Designing a minibinder against GrpE

The target is GrpE from Planctomycetota, possibly a single domain of the protein. GrpE is the nucleotide exchange factor of the bacterial chaperone DnaK.

Target sequence: MQDENAPENIDDMPVEDTEQLESNAGTDGLSSQLQDAEERVLRAQAEIENVRKRGRREYEDLLRYGEMNLLRDILPVLDNIERAIEASESTTDVETLREGFRMTASQIEKLLESHGCETIKTENEVFDPTVHEAISQQPGNGADPGTVIGVTSRGYVLHDRVVRPAQVVVAANE

Starting binder, 68 residues: SESDAAAREEFRRILEETREQLRRIKRRYSPSRDRPALDLWRRLFDIFEASSARLLAEADALDAADRQ

Structure prediction before any mutation:
Amino acid sequence: MQDENAPENIDDMPVEDTEQLESNAGTDGLSSQLQDAEERVLRAQAEIENVRKRGRREYEDLLRYGEMNLLRDILPVLDNIERAIEASESTTDVETLREGFRMTASQIEKLLESHGCETIKTENEVFDPTVHEAISQQPGNGADPGTVIGVTSRGYVLHDRVVRPAQVVVAANE
Amino acid sequence: SESDAAAREEFRRILEETREQLRRIKRRYSPSRDRPALDLWRRLFDIFEASSARLLAEADALDAADRQ
């Protein structure tokens, strides 16, 4: 029985009633699909932001530390120059050559500094295993135990990362 | 003197070892792979090539003076 003349049935009712169910069944499905899609978009946006943050950090690390492998390969070259300086220290007639090597080493160290690579301090330092590597212990001759009293190989840092530790001799506990 | 000539020869030996090390390093680096490090490498290579030429010329001059 269809009440075709039910104008008093509610056509004038305010919209405060809760319903409307038959007309809502398809709309509820679409509204739920819309909410699901919106949630997937929000999750994808969060994932994109996380990937962008990680990628930005990795890119910044590449720019800041991209010279690390080259520095590790170059430092033995500087060691050879220092070895030549040390080998000639007892011979006065090669002073000009010794000074030439000293100037070359100084130029290289200044170049390293201009790229943020600095030598690790060792003279009169307390042994620090984050930047030093003890290769032997010897009588400290008055130095406190655990003090660096000799350097056998210079160490370097690039900004705040160790390229290679300084190899040092440490005062023995006596 | 003879000890001076030996010291100059040791300098030459170390210089040649260093040049060979740098040639090996140069072969391992390329513009497309190692771009962040290329400025450092090029400037280092220029410093060493200029200084090695001066040091070899100085050693040759000292050898010549000893023969006089």
């Amino acid at each position: 029985m269809q009440d075709e003349n039910a104008p008093e049935n509610i056509d004038d009712m305010p919209v405060e009633d809760t319903e409307q169910l038959e007309s809502n069944a398809g709309t509820d499905g679409l509204s739920s699909q819309l909410q699901d899609a919106e949630e997937r978009v929000l999750r994808a946006q969060a994932e994109i932001e996380n990937v962008r943050k990680r990628g930005r950090r990795e890119y910044e690390d590449l720019l800041r530390y991209g010279e690390m492998n080259l520095l590790r390969d170059i430092l033995p070259v500087l060691d050879n120059i220092e070895r030549a300086i040390e080998a000639s220290e007892s011979t006065t007639d090669v002073e000009t050559l010794r000074e030439g090597f000293r100037m070359t080493a100084s130029q290289i160290e200044k170049l390293l500094e201009s790229h943020g690579c600095e030598t690790i301090k060792t003279e009169n330092e307390v042994f620090d295993p984050t930047v030093h590597e003890a290769i032997s212990q010897q009588p400290g001759n008055g130095a406190d135990p655990g003090t660096v009293i000799g350097v056998t190989s210079r160490g370097y840092v690039l900004h705040d990362r160790v390229v290679r530790p300084a190899q040092v001799v440490v005062a023995a506990n006596e | 003197s003879e000890s001076d000539a030996a010291a100059r020869e040791e300098f030459r030996r170390i210089l040649e070892e260093t040049r060979e090390q740098l040639r090996r390093i140069k072969r391992r680096y390329s513009p497309s792979r190692d771009r962040p490090a290329l400025d450092l490498w090029r400037r280092l290579f220029d410093i060493f090539e200029a200084s090695s030429a001066r040091l070899l010329a100085e050693a040759d001059a000292l050898d010549a003076a000893d023969r006089q």

The site is mostly helical and runs from target E67 to H115, mixing nonpolar side chains with charged and polar ones. The binder meets it with two helices and their connecting loop. All structures are computed, and every change in binding is a model's estimate rather than a measurement. Each design is made from and compared with the template, the best design so far.

1. E58, on binder helix 2, rests against target T96 and L97. What is the binding outcome of E58L? Prediction: a large reduction. The model cannot place this binder with confidence, so there are no reliable contacts to explain the loss. The starting design remains the template.

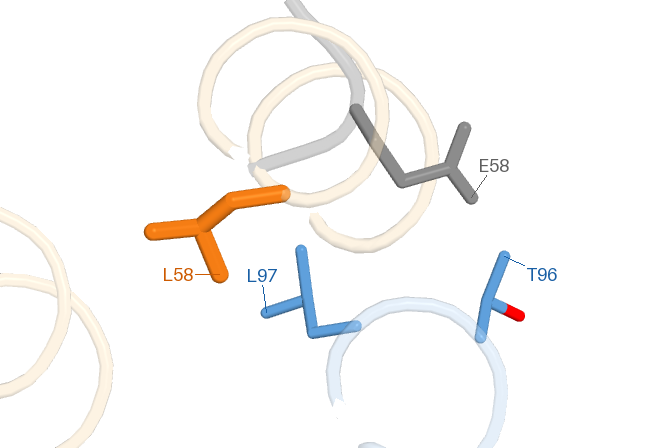
Binder E58L, laid onto the earlier pose beside target T96 and L97, with the old side chain gray, the new one orange and target residues blue. Only one of the repeated predictions is pictured each time, with dashes for its possible hydrogen bonds; a bond that most other predictions lack is treated as absent in the text.

2. Binder Y29, in the loop, touches target L70 and hydrogen-bonds to D73 and the backbone of N69 and L70. Binder A59, on helix 2, touches target L97. Is the effect of Y29D+A59L on affinity positive, negative, or null? Prediction: negative. Binder L59 still meets target L97, but binder D29 has no steady partner. Losing the tyrosine's hydrogen bonds is the likelier cause, though neither substitution is tested alone. Both are dropped.

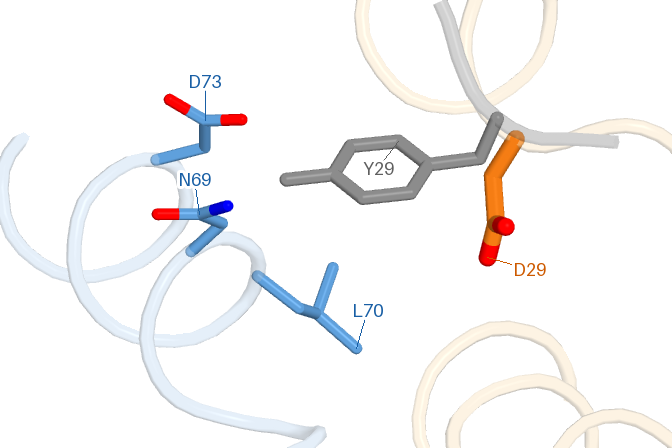
Binder Y29D with target N69, L70 and D73.

3. L55, on binder helix 2, lies against target L97, G100 and F101. What does L55I mean for target engagement? Prediction: probably much stronger engagement. The isoleucine keeps target G100 and F101 and gives up L97, so the contacts alone do not explain the gain. Its branch near the backbone may fit better over the shallow surface that a glycine leaves. L55I joins the template.

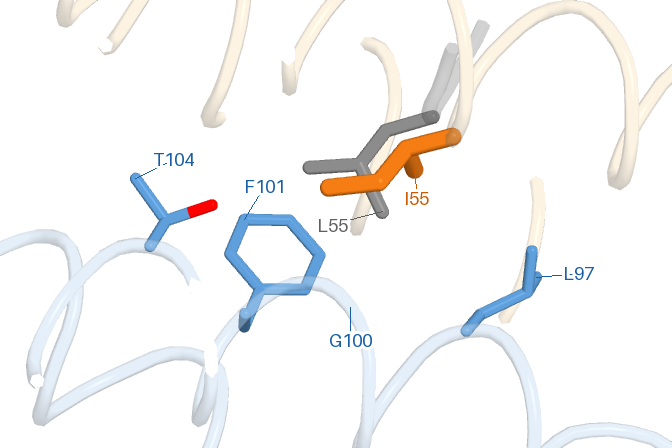
Binder L55I with target L97, G100, F101 and T104.

4. I14, on binder helix 1, touches target A84. Does I14Y give tighter, looser, or the same binding? Prediction: looser. The tyrosine reaches target N80, I81, A84 and F101 and hydrogen-bonds to the I81 backbone. A bulky ring with a polar tip may crowd this spot enough to outweigh the added contacts. The template keeps I14.

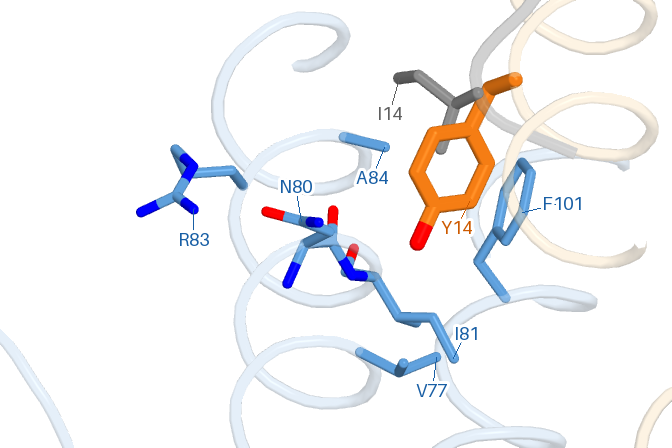
Binder I14Y with target N80, I81, A84 and F101.

5. On binder helix 1, F11 sits among target A84, S88, V94, L97 and F101, while I25 meets target D73 and I74. Would F11N+I25R hurt how this binder sticks to the target? Prediction: yes, it is expected to hurt badly. Binder N11 only grazes target L97, and binder R25 hydrogen-bonds to target Y156 while approaching the like-charged R154. The binder shifts, and its Y29 loses its bonds to the target backbone. Either loss of a nonpolar side chain could be responsible, and neither substitution is kept.

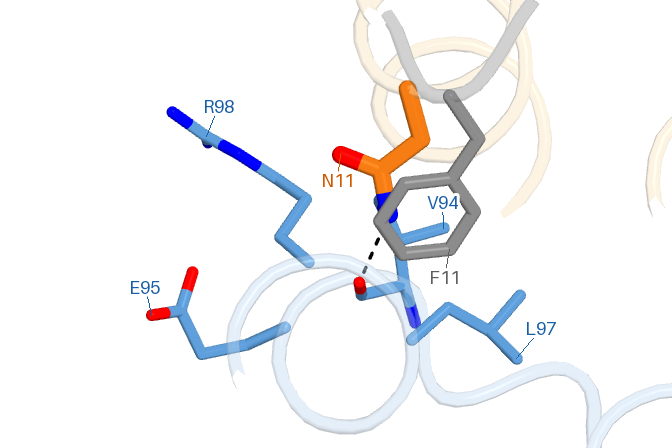
Binder F11N, with the old binder laid onto the new pose, beside target V94, E95, L97 and R98.

6. Binder F11 spans the target patch formed by A84, S88, V94, L97 and F101. What is the binding outcome of F11M? Prediction: no meaningful shift. Methionine trades target A84 for R98 and keeps the rest, while binder R8 gains a salt bridge to target D93. A long nonpolar side chain can apparently stand in for the ring. The template retains F11.

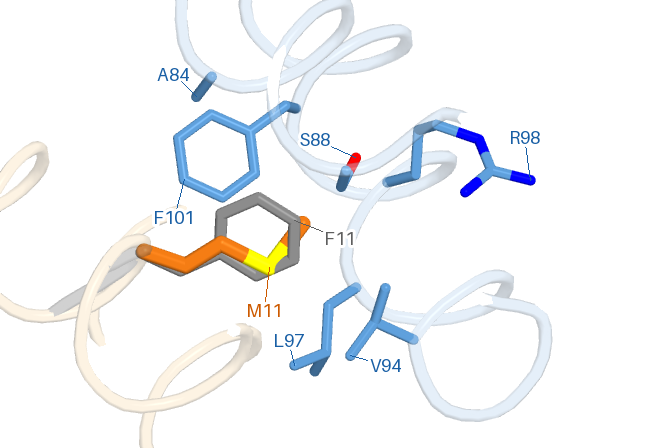
Binder F11M with target A84, S88, V94, L97, R98 and F101.

7. L40, on binder helix 2, nestles among target E67, L70, L111 and H115. Is the effect of L40W on affinity positive, negative, or null? Prediction: strongly negative. Tryptophan hydrogen-bonds to target E67 and adds L71 and L112, but leaves L70. Binder A37 and I47 also lose touch with target L70 and L111, respectively, suggesting that the large ring disturbs the surrounding fit. L40 stays.

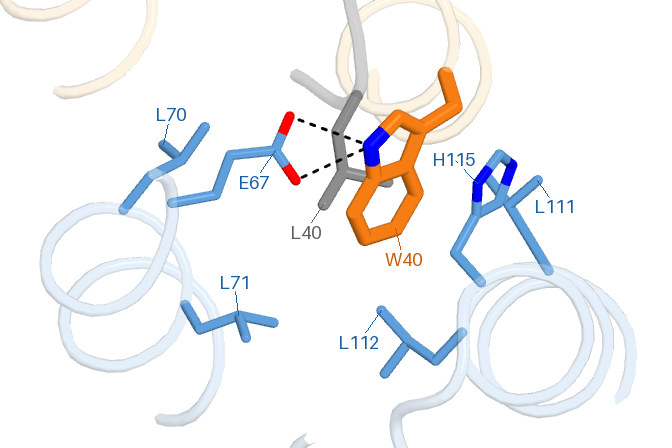
Binder L40W with target E67, L70, L71, L111, L112 and H115.

8. Binder F11 covers the patch around target V94, L97 and F101, and binder I55 lies over target G100 and F101. What does F11V+I55K mean for target engagement? Prediction: probably much weaker engagement. The valine reaches only target F101, while the lysine lies along L97, G100 and F101. An underfilled patch and a charge against nonpolar surface are both plausible costs, which this design cannot separate. The template is unchanged.

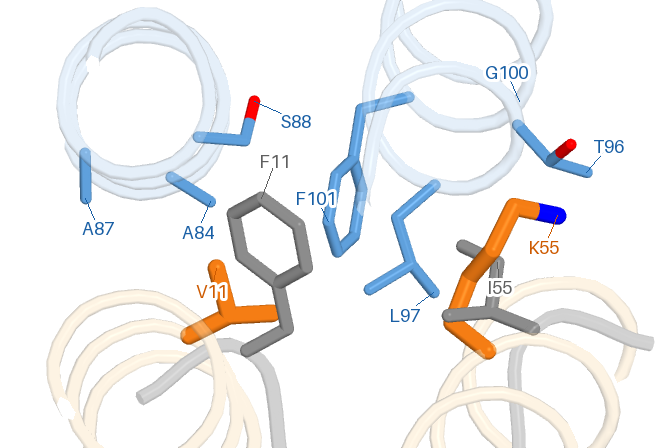
Binder F11V+I55K with target A84, S88, L97, G100 and F101.

9. R28, on binder helix 1, forms a salt bridge with target D73, and binder L40 contacts target E67, L70, L111 and H115. Does R28N+L40R give tighter, looser, or the same binding? Prediction: looser. The asparagine makes no lasting contact. The new arginine forms a salt bridge with target E67 and a hydrogen bond with H115, but leaves both leucines. These polar links may not repay the lost nonpolar contact and the lost bridge to target D73. Neither substitution carries forward.

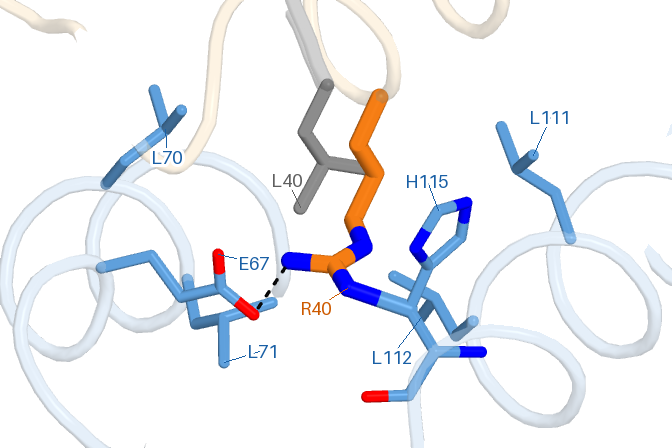
Binder L40R with target E67, L70, L111 and H115.

10. Binder I55 rests on target G100 and F101. Would I55H hurt how the binder sticks? Prediction: yes, it should hurt a great deal. Histidine touches the same residues and hydrogen-bonds to their backbone. A flat, polar ring probably suits this close-fitting spot less well than a compact hydrocarbon does. I55 stays.

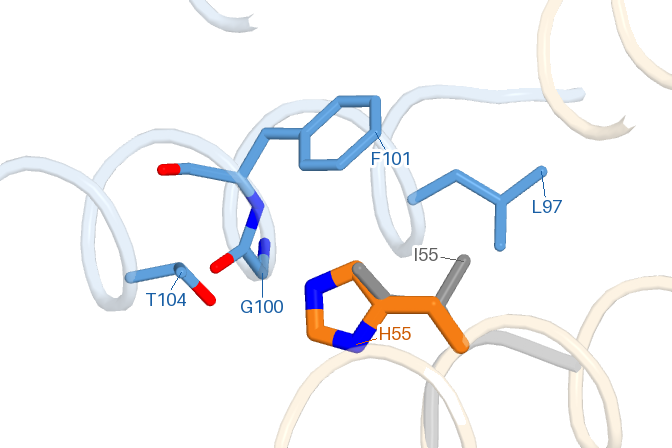
Binder I55H with target L97, G100, F101 and T104.

11. D4, early in binder helix 1, touches target D93, bringing two negative charges together. What is the binding outcome of D4H? Prediction: no meaningful shift. Histidine hydrogen-bonds to target D93 and also touches T91. Relieving the repulsion seems to be worth little in itself, and the template keeps D4.

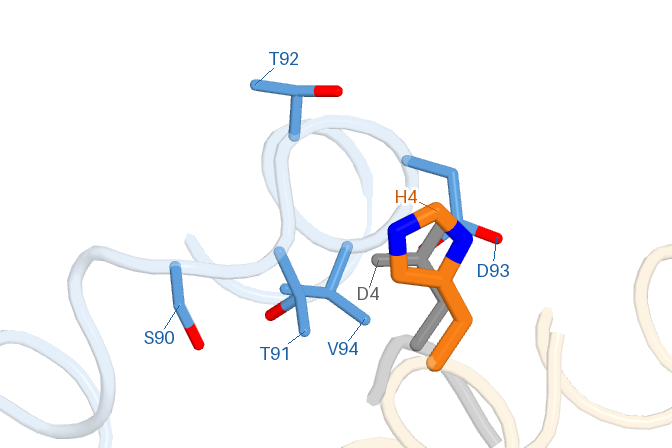
Binder D4H with target T91, D93 and V94.

12. Binder D4 again starts beside the like-charged target D93. Is the effect of D4L on affinity positive, negative, or null? Prediction: negative. Leucine still touches target D93, but a sizeable nonpolar group may be a poor neighbor for a carboxylate, since it cannot hydrogen-bond as histidine does. D4L is dropped.

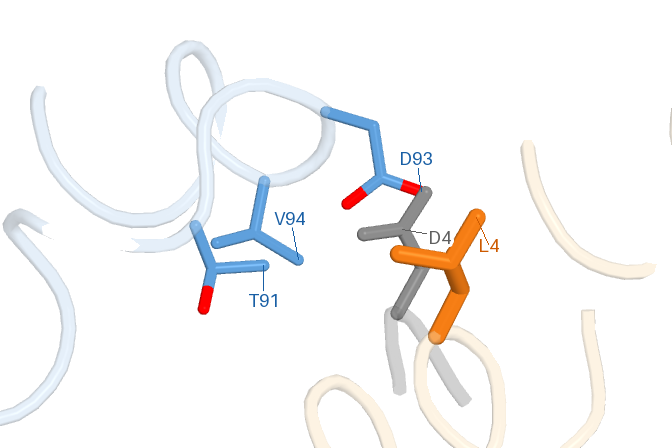
Binder D4L with target T91, D93 and V94.

13. In the template, binder D4 abuts target D93 and binder E58 touches target L97. What does D4A+E58L mean for target engagement? Prediction: probably stronger engagement. The alanine meets target D93 without charge or bulk, and the leucine covers target T96 and L97. Binder Q21 also gains contact with target P76, and binder R28 settles against target D73. Less repulsion and more nonpolar contact may both help, but neither substitution can be credited alone. E58L fares very poorly in design 1, which lacks D4A and L55I, so its effect appears to depend on context. Both substitutions join the template.

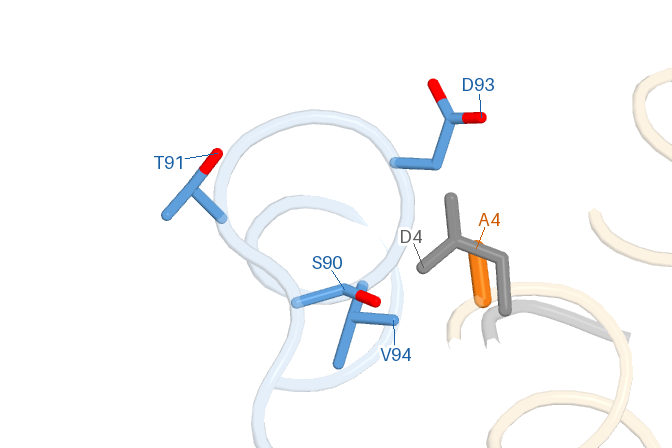
Binder D4A with target S90, T91, D93 and V94.

14. A37, on binder helix 2, touches target L70. Does A37I give tighter, looser, or the same binding? Prediction: about the same. Isoleucine also meets only target L70, so its extra bulk apparently finds nothing more to hold. A37 stays.

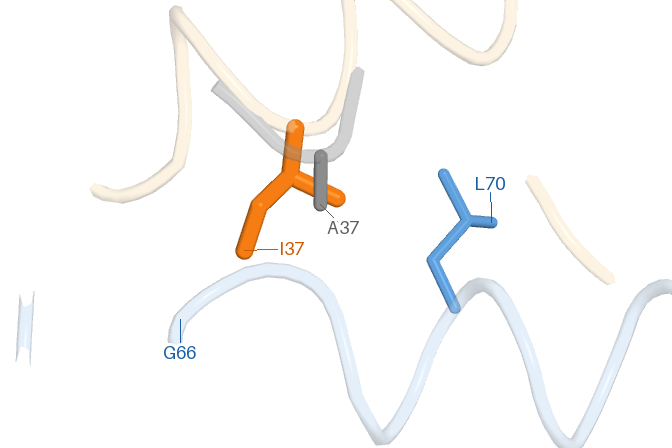
Binder A37I with target G66 and L70.

15. S3, on binder helix 1, has no consistent contact with the target. Would S3E hurt how the binder sticks? Prediction: no, likely no real effect. Glutamate finds no steady partner either, as expected for a position outside the interface. The template is unchanged.

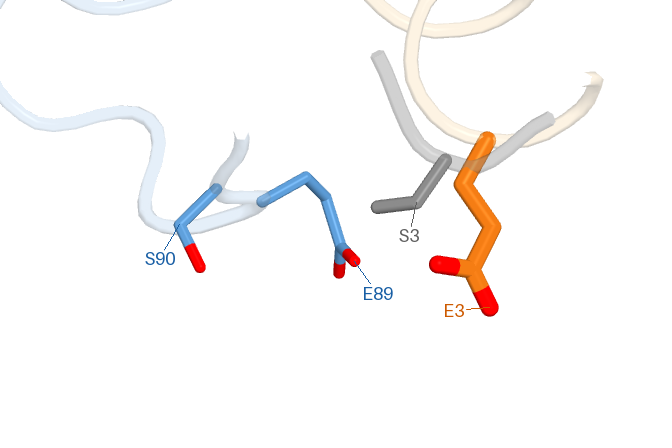
Binder S3E with target E89 and S90.

The best design overall is design 13, which carries D4A+L55I+E58L. Its interface is modelled with confidence, and its predicted binding is far better than that of the starting design.

Final binder: SESAAAAREEFRRILEETREQLRRIKRRYSPSRDRPALDLWRRLFDIFEASSARILALADALDAADRQ

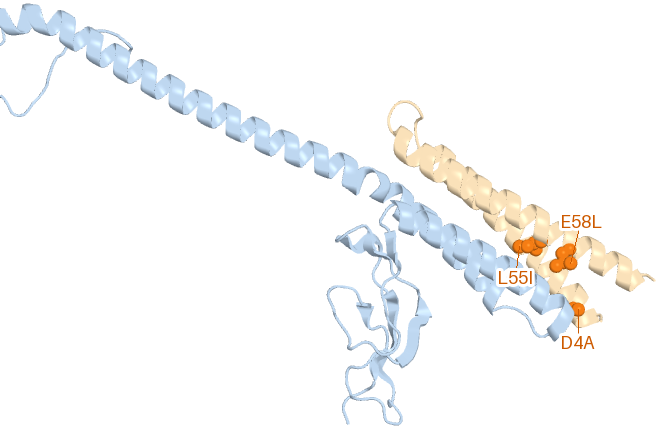
The final complex, with the target pale blue, the binder pale orange and the side chains from D4A+L55I+E58L as orange spheres.

Against this target, the predictions favor nonpolar side chains of well-matched size and shape. The clearest preference is for isoleucine at binder position 55, over target G100 and F101. Binder position 11 suits phenylalanine or methionine against target V94, L97 and F101. Of the residues tried, isoleucine does best at binder position 14, beside target A84, and leucine at position 40, between target L70 and L111. Binder R28 and Y29 make polar links around target D73 that look worth keeping, although each is changed only as part of a pair. Binder A4 and L58 are favored together when I55 is present.

The predictions disfavor bulky rings at binder positions 14 and 40, histidine at 55 and leucine at 4. Paired substitutions also cast doubt on small or polar residues at 11 and on positive charges at 25, 40 and 55. Added contacts and hydrogen bonds do not reliably improve modelled binding, so a close nonpolar fit comes first.